# Editing a minibinder against a peptidoglycan recognition protein

Our target is a peptidoglycan recognition protein family domain-containing protein from Candidatus Nealsonbacteria.

Target sequence: MKKIVFFLTPLLLVSSGEMKDRKNTEVLIIHHSDTEEGNVEAFRRFHKDEYGWPDVGYHFVVTNGKGGEDGQIQIGRSLEKIGAHAKARGRNSNSVGICLVGENQFTEKQIQNCFILVAFLCHKYGFEPSEKTVQRHHEKCPGPGLDLQYIIENAKWYKEEYF

Starting binder sequence: MRTREEIVDAFFRYFGDPERLEAAERALESIRRNTGIPDDLRRLLREFLRAVRSGDREAAEALFEDDDVEMYLILLFAQAIAEEQ

A model of the two together, with the target as the first chain:
């Protein structure tokens, strides 16, 4: 079923002043959307309309070809702001939230671009990819089929090779 | 947190290769079409890539004053690398 999305391109030149600055980055948290398809604008609208949030809760969304190009990294909430992706775990204030569109399976490009993004963010924030610094949201998110160790090991290799 | 200079260094180290830089330029045009990057921001990203091509580090660092430039450069980096690998 095809939904007509409003293509309003208002240049929202004003960000909400209600989001607090994120002053500390210690961990990158991997999520799934738990949907077959999606993109950052759909999640932004959902979070704003259903939760009343000032912006989407994730900092990055990696699409899967259904709602955005396969492996495309889309920018969510400003990286300089505290996210809304790990509130129940108390980890919003010290983390970057990365959401892969999907349920329990992800494309090769999604995984590849995810570990490249992880490598770059680890370089940016000055820490090594590890189980301490790159984490699941929880045991069911991003799902049991996502191989977190594979992402960590490839991000280490990528960071060493290119950063 | 890494400094702006260190982030620019990473970009110059990787995209100093002409083939990689050309891939980044192609990716920028592709990303613009799909992500809706504003035209003025796309112009700044092109200026950044030109600075890398010419070795003009001061120009590249000046463009990092804009936080949006940094975020879109992360997108460009990941996309260009994935397409070359």
């Amino acid at each position: 079923m095809k939904k007509i999305v409003f293509f309003l391109t208002p240049l929202l030149l004003v960000s909400s002043g209600e989001m607090k600055d994120r002053k500390n980055t210690e961990v990158l948290i991997i999520h799934h959307s738990d949907t077959e398809e999606g993109n950052v604008e759909a999640f932004r609208r959902f979070h704003k309309d259903e939760y009343g949030w000032p912006d989407v809760g994730y900092h990055f969304v990696v699409t899967n070809g259904k709602g955005g190009e396969d492996g495309q990294i889309q920018i969510g909430r400003s990286l300089e702001k505290i996210g809304a992706h790990a509130k129940a775990r108390g980890r919003n204030s010290n983390s970057v939230g990365i959401c892969l569109v999907g349920e329990n399976q992800f494309t090769e490009k999604q995984i590849q671009n995810c570990f490249i993004l992880v490598a770059f963010l680890c370089h940016k924030y000055g820490f090594e990819p590890s189980e301490k610094t790159v984490q699941r949201h929880h045991e069911k998110c991003p799902g049991p089929g996502l191989d977190l160790q594979y992402i960590i090991e490839n991000a280490k290799w990528y960071k060493e090779e290119y950063f | 947190m890494r400094t702006r200079e260190e982030i620019v260094d990473a970009f110059f180290r990787y995209f100093g290769d002409p083939e990689r830089l050309e891939a980044a330029e192609r990716a920028l045009e592709s990303i613009r079409r799909n992500t809706g990057i504003p035209d003025d921001l796309r112009r700044l990203l092109r200026e950044f890539l030109r600075a890398v091509r010419s070795g003009d580090r001061e120009a590249a660092e000046a463009l990092f004053e804009d936080d949006d430039v940094e975020m879109y450069l992360i997108l460009l980096f990941a996309q260009a690398i994935a397409e070359e690998q």

Every structure and every effect on binding we discuss is a computed prediction, not a measurement.

## Trial 1: R13->E

Under R13->E, the binder's predicted affinity moves downward. The edit turns a positive charge in its first helix into a negative one. Neither version has a reliable placement on the target, so we cannot point to a broken contact. The starting design remains our baseline, the best design so far.

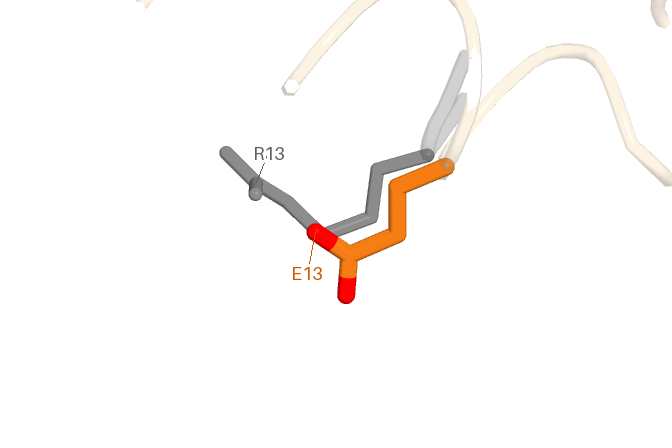
R13->E with the old binder overlaid on the new pose, the old side chain gray and the new one orange; target residues, blue in these close-ups, are too distant to appear here. In every panel, a dashed line is a polar contact in that particular model; the description keeps to bonds found in a majority of the models.

## Trial 2: I74->P

The predicted binding outcome for I74->P, compared with the baseline, is a loss. Position 74 sits in the binder's fifth helix. Proline lacks a backbone NH and tends to kink helices, so the fold may suffer, though we have no trustworthy pose to check. We leave this edit behind.

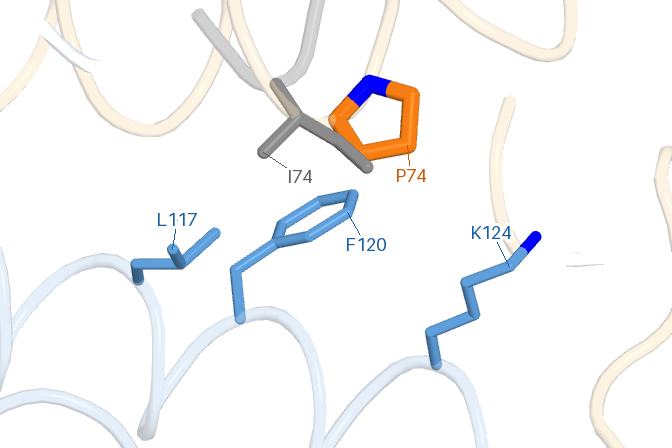
I74->P beside target L117, F120 and K124.

## Trial 3: R2->Q + F77->K

The binder with R2->Q + F77->K is predicted to underperform the baseline. Its opening loop loses a positive charge, while its fifth helix trades an aromatic ring for one. With the docking still uncertain, we cannot say which change matters, and we keep neither.

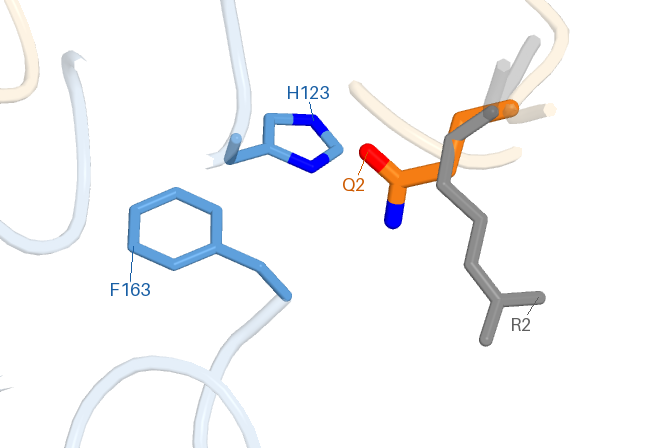
R2->Q near target H123 and F163, with the old binder overlaid on the new pose.

## Trial 4: R13->Y + E70->K

The R13->Y + E70->K form is expected to grip the target less tightly. The first helix gains a ring and the fifth has a charge reversed. Both replacements of binder R13 have now fared poorly, but this one has company, and there are no dependable contacts to interpret. The baseline stands.

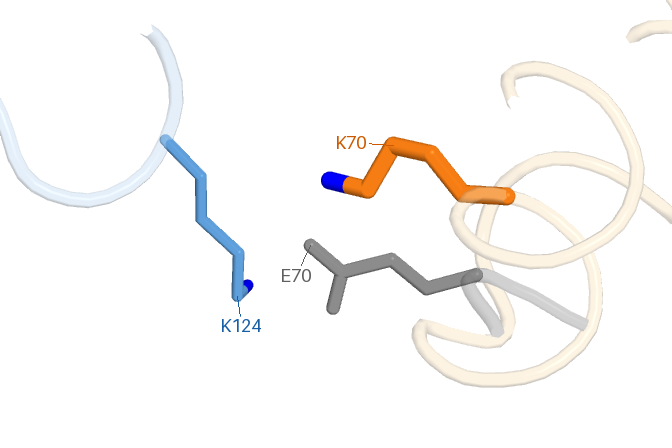
E70->K next to target K124.

## Trial 5: Y72->F + I81->F

Under Y72->F + I81->F, modelled affinity falls. Both edits lie in the binder's fifth helix: one removes a hydroxyl, and the other replaces a branched side chain with a larger, flat ring. This greasier helix still finds no convincing seat on the target, and we drop the pair.

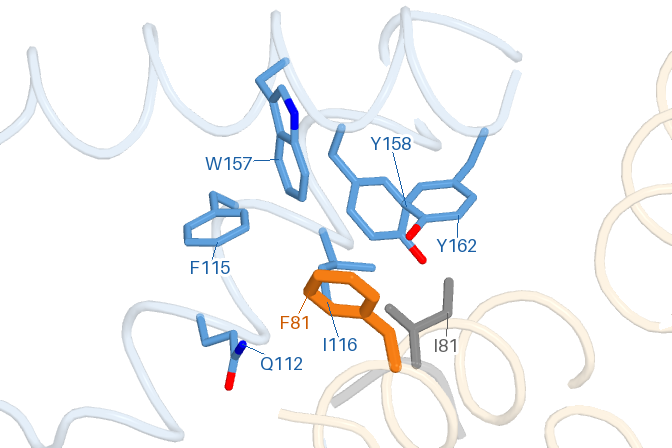
I81->F among target Q112, F115, I116, W157, Y158 and Y162.

## Trial 6: Q85->M

For Q85->M, the computed binding outcome against the baseline is about a wash. The binder's last residue exchanges a polar amide for a nonpolar side chain of similar length. The pose is unresolved either way, so we learn little about its partners. Glutamine stays.

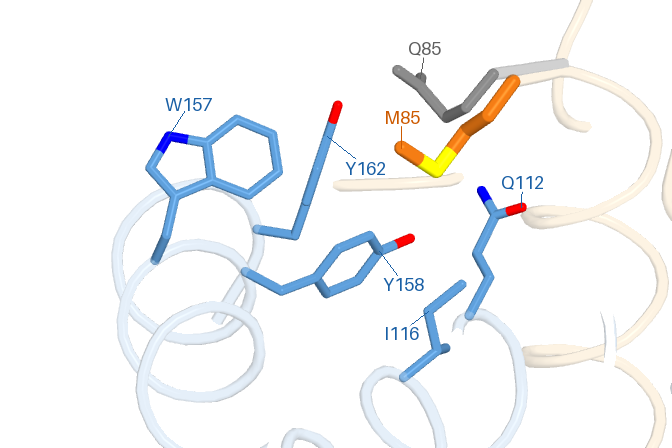
Q85->M near target Q112, I116, W157, Y158 and Y162.

## Trial 7: M1->F + T35->I

The binder with M1->F + T35->I falls short of the baseline in predicted binding. Its first residue becomes aromatic, and its second helix swaps a hydroxyl for extra hydrocarbon. No reliable interface emerges to explain the decline, and neither edit goes forward.

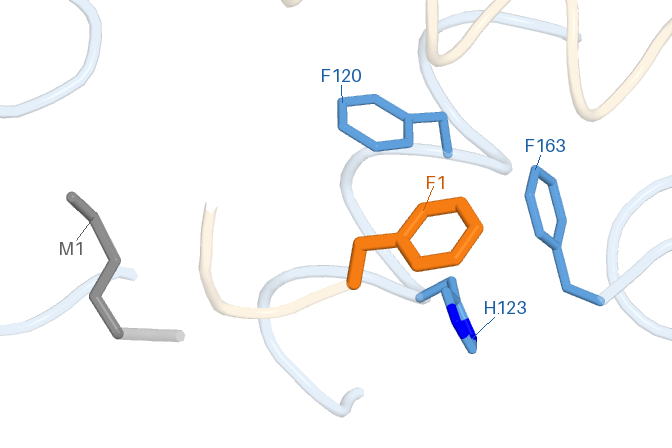
M1->F near target F120, H123 and F163, with the old binder overlaid on the new pose.

## Trial 8: Y72->E + A78->E

The Y72->E + A78->E form has a weaker predicted grip. Two uncharged positions in the binder's fifth helix become acidic. Glutamate is costly to bury without a partner, but with no settled pose, that explanation is only a guess. We stay with the starting design.

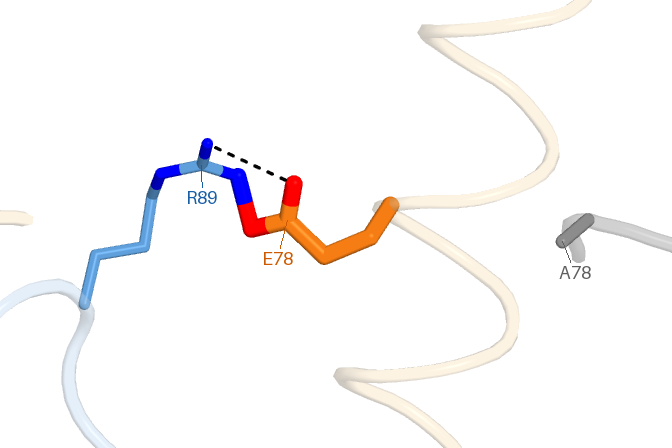
A78->E near target R89, with the old binder overlaid on the new pose.

## Trial 9: M71->F

Under M71->F, the expected affinity drops. A flexible side chain in the binder's fifth helix gives way to a rigid ring. Both are hydrophobic, so shape may matter here, although the placement is too doubtful to show a clash. We keep methionine.

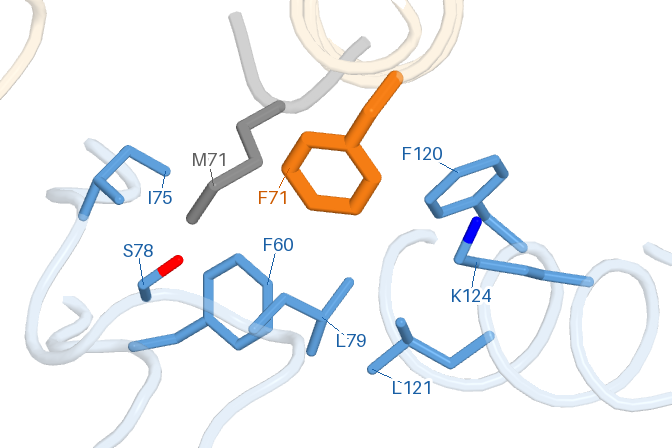
M71->F with target F60, I75, S78, L79, F120, L121 and K124.

## Trial 10: Y72->F + Q85->W

Measured against the baseline's prediction, Y72->F + Q85->W is a computed loss in binding. The binder's fifth helix loses a hydroxyl and its tail gains a bulky indole. Y72->F has now appeared in two losing pairs, but never alone, and again we lack a credible pose. Both edits are set aside.

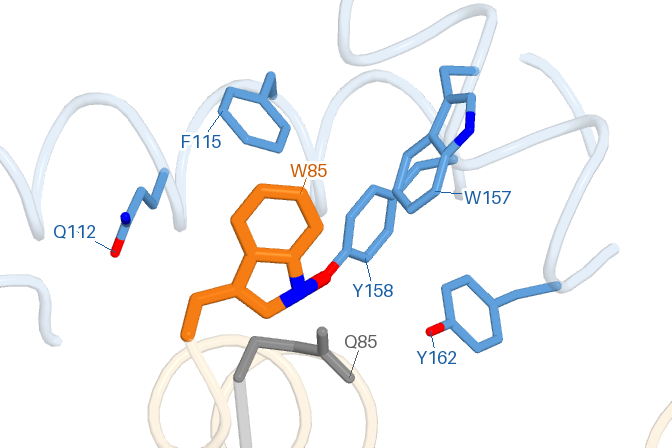
Q85->W beside target Q112, F115, W157, Y158 and Y162.

## Trial 11: A78->V

The binder with A78->V is predicted to outbind the baseline by a wide margin. Now we have a confident pose. From the binder's fifth helix, V78 rests against target I73, on a strand, and target I116 and L117, on a helix.

Notice how small the change is: just two more carbons. Those three target residues form a hydrophobic patch, and valine plausibly fills space that alanine leaves empty, anchoring the helix. That reading also fits the earlier decline with glutamate here, though that edit had a partner. A78->V becomes our new baseline.

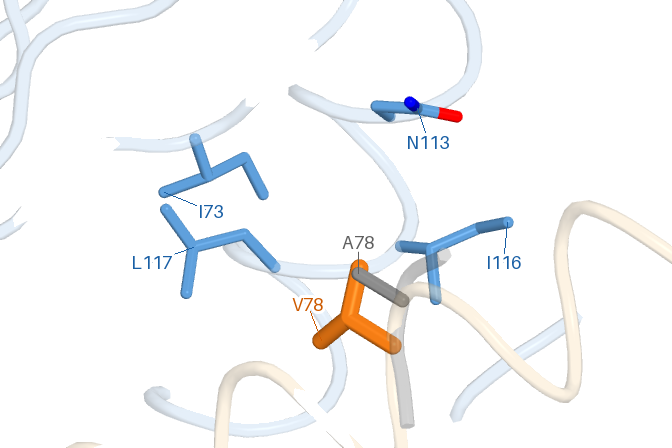
A78->V among target I73, N113, I116 and L117.

## Trial 12: I7->Q + T35->Q

The I7->Q + T35->Q form is modelled to grip the target more tightly. In the binder's first helix, I7 lies against target F120 and K124. Q7 gives up the ring contact, but stays against the lysine and adds a hydrogen bond to it.

In the second helix, binder T35 only grazes target Q72. The longer Q35 lies along target Q74 and hydrogen-bonds to the backbone of I73 and I75. An amide can both donate and accept, which suits the exposed backbone of a strand.

Elsewhere, binder M1 gains packing against target K124 but loses a backbone hydrogen bond with target Y125, and binder A10 leaves target F163. The new hydrogen bonds probably outweigh these losses, although we cannot divide the credit between the edits. Both join V78 in the baseline.

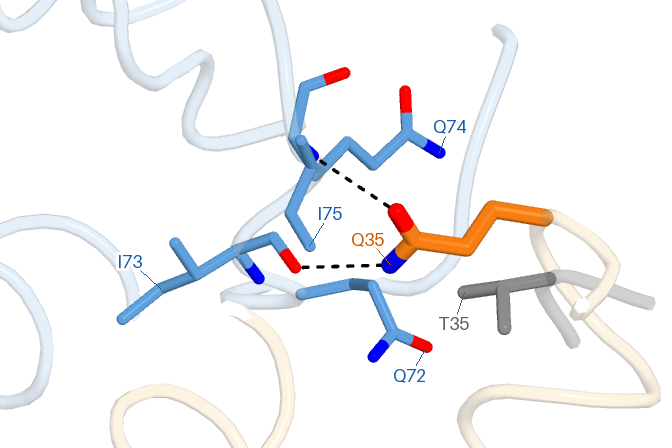
T35->Q alongside target Q72, I73, Q74 and I75.

## Trial 13: Y14->I

Under Y14->I, predicted affinity moves downward. Binder Y14, in the first helix, leans on target Y162, whereas isoleucine meets the neighboring F163.

The effects spread. Binder R2, A10 and R20 pick up packing against target K124, F163 and Y162, respectively. But binder R13 loses its hydrogen bond to the target's F163 backbone, and binder Q7 and N34 stop packing against target K124 and Q72. We might infer that the ring pairing helps hold this helix in position. Tyrosine stays.

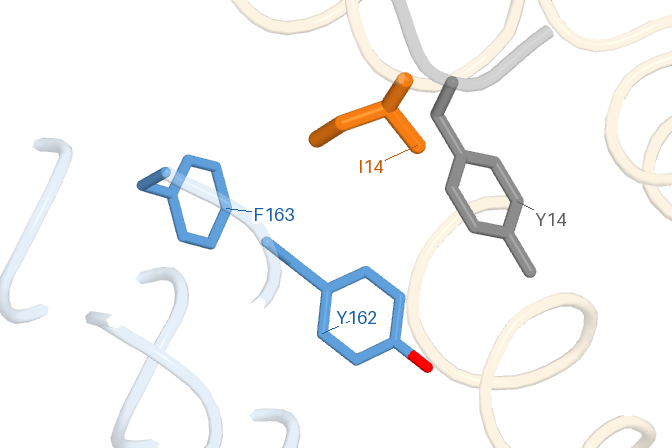
Y14->I next to target Y162 and F163.

## Trial 14: R2->L + N34->T

The modelled binding outcome for R2->L + N34->T is a loss relative to the baseline. Leucine in the binder's opening loop keeps the packing against target H123 and the backbone hydrogen bond with target K124. It removes a positive charge close to target K159, but also forfeits arginine's hydrogen bond to the H123 backbone.

In the second helix, binder N34 hydrogen-bonds to target E69 and lies against Q72. The shorter threonine makes only a hydrogen bond to Q72. Binder M1 and Q7 also stop packing against target K124. These losses seem to outweigh any relief from repulsion, and we keep neither edit.

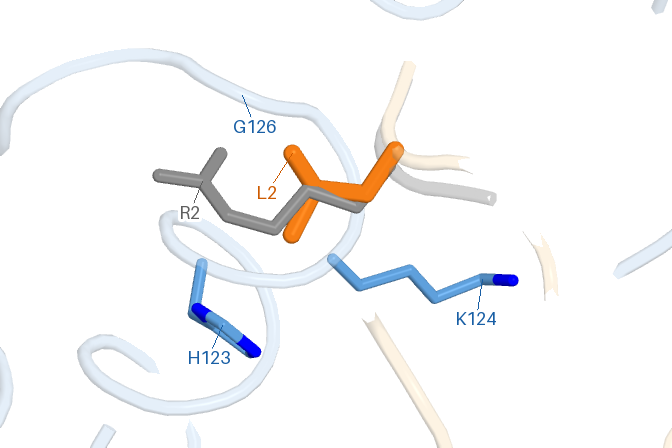
R2->L beside target H123, K124 and G126.

## Trial 15: R2->L + M71->Q

The binder with R2->L + M71->Q is expected to underperform the baseline. Binder L2 now packs against both H123 and K124 of the target, but again lacks the hydrogen bond to H123, and binder M1 and Q7 again lose their packing on K124.

In the fifth helix, Q71 retains methionine's contacts with target F60, I75, S78 and L79, and adds hydrogen bonds to the backbone of R77 and L79. Those bonds may merely repay the cost of placing an amide among greasy residues. The repeated losses make R2->L a suspect, though we never see it alone. The baseline holds.

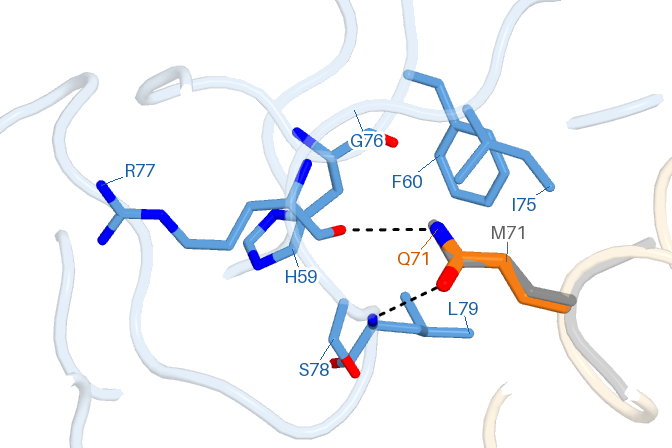
M71->Q with target H59, F60, I75, G76, R77, S78 and L79.

## Trial 16: S30->R + M71->Q

The S30->R + M71->Q form is predicted to grip the target about as tightly as the baseline. Binder S30, in the second helix, hardly reaches target E69 and Q72. Arginine spans the gap, forming a salt bridge with E69 and lying against Q72.

Binder Q71 again hydrogen-bonds to the target backbone at R77 and L79 and packs against I75, S78 and L79, but this time misses F60. Binder Q35 gains packing on target I75 while losing its hydrogen bond to target I73. Gains and losses may cancel, or both edits may be nearly neutral. Neither is carried forward.

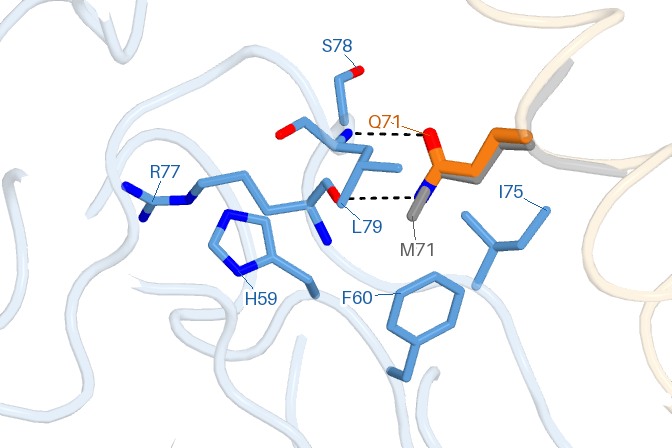
M71->Q among target H59, F60, I75, R77, S78 and L79.

## What this target wants

Our best design carries I7->Q + T35->Q + A78->V, and its predicted binding is far better than that of the starting binder.

Final binder sequence: MRTREEQVDAFFRYFGDPERLEAAERALESIRRNQGIPDDLRRLLREFLRAVRSGDREAAEALFEDDDVEMYLILLFVQAIAEEQ

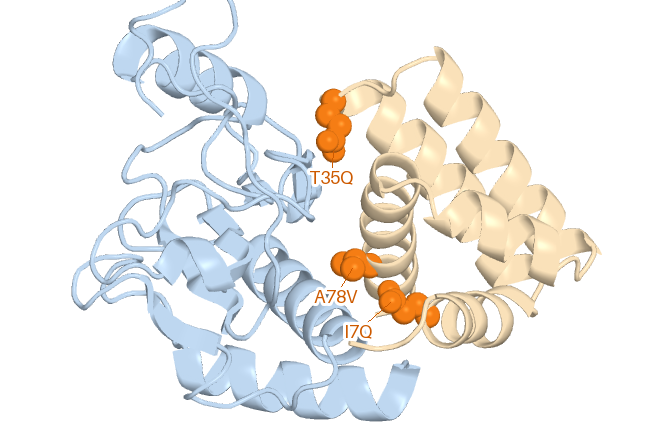
The final complex, with the target pale blue, the binder pale orange and the side chains that differ from the start as orange spheres.

The predictions favor a hydrophobic face on the binder's fifth helix. The clearest preference is a compact, branched side chain at 78, against target I73, I116 and L117. Around it, binder M71 and L75 cover target F60 and I75, binder I74 and F77 meet target F120, and binder I81 reaches target I116, Y158, Y162 and F163. From the first helix, the rings of binder F11 and Y14 meet target F120 and Y162.

Around that core, the models favor polar side chains with partners in reach. Binder Q35 bonds to the target's strand backbone, and binder N34 to target E69. Binder Q7 and E70 engage target K124, while binder R2 and R13 bond to the target backbone at H123 and F163. At the far end, binder E84 and Q85 hydrogen-bond to target Y162.

The predictions discourage proline at binder position 74, phenylalanine at 71, isoleucine at 14 and glutamate at 13, although only the change at 14 is judged against a reliable pose. With less certainty, since these edits come in pairs, they also argue against charges on the hydrophobic face and against replacing binder R2. And extra hydrogen bonds or a new salt bridge need not raise predicted affinity when existing contacts are lost along the way.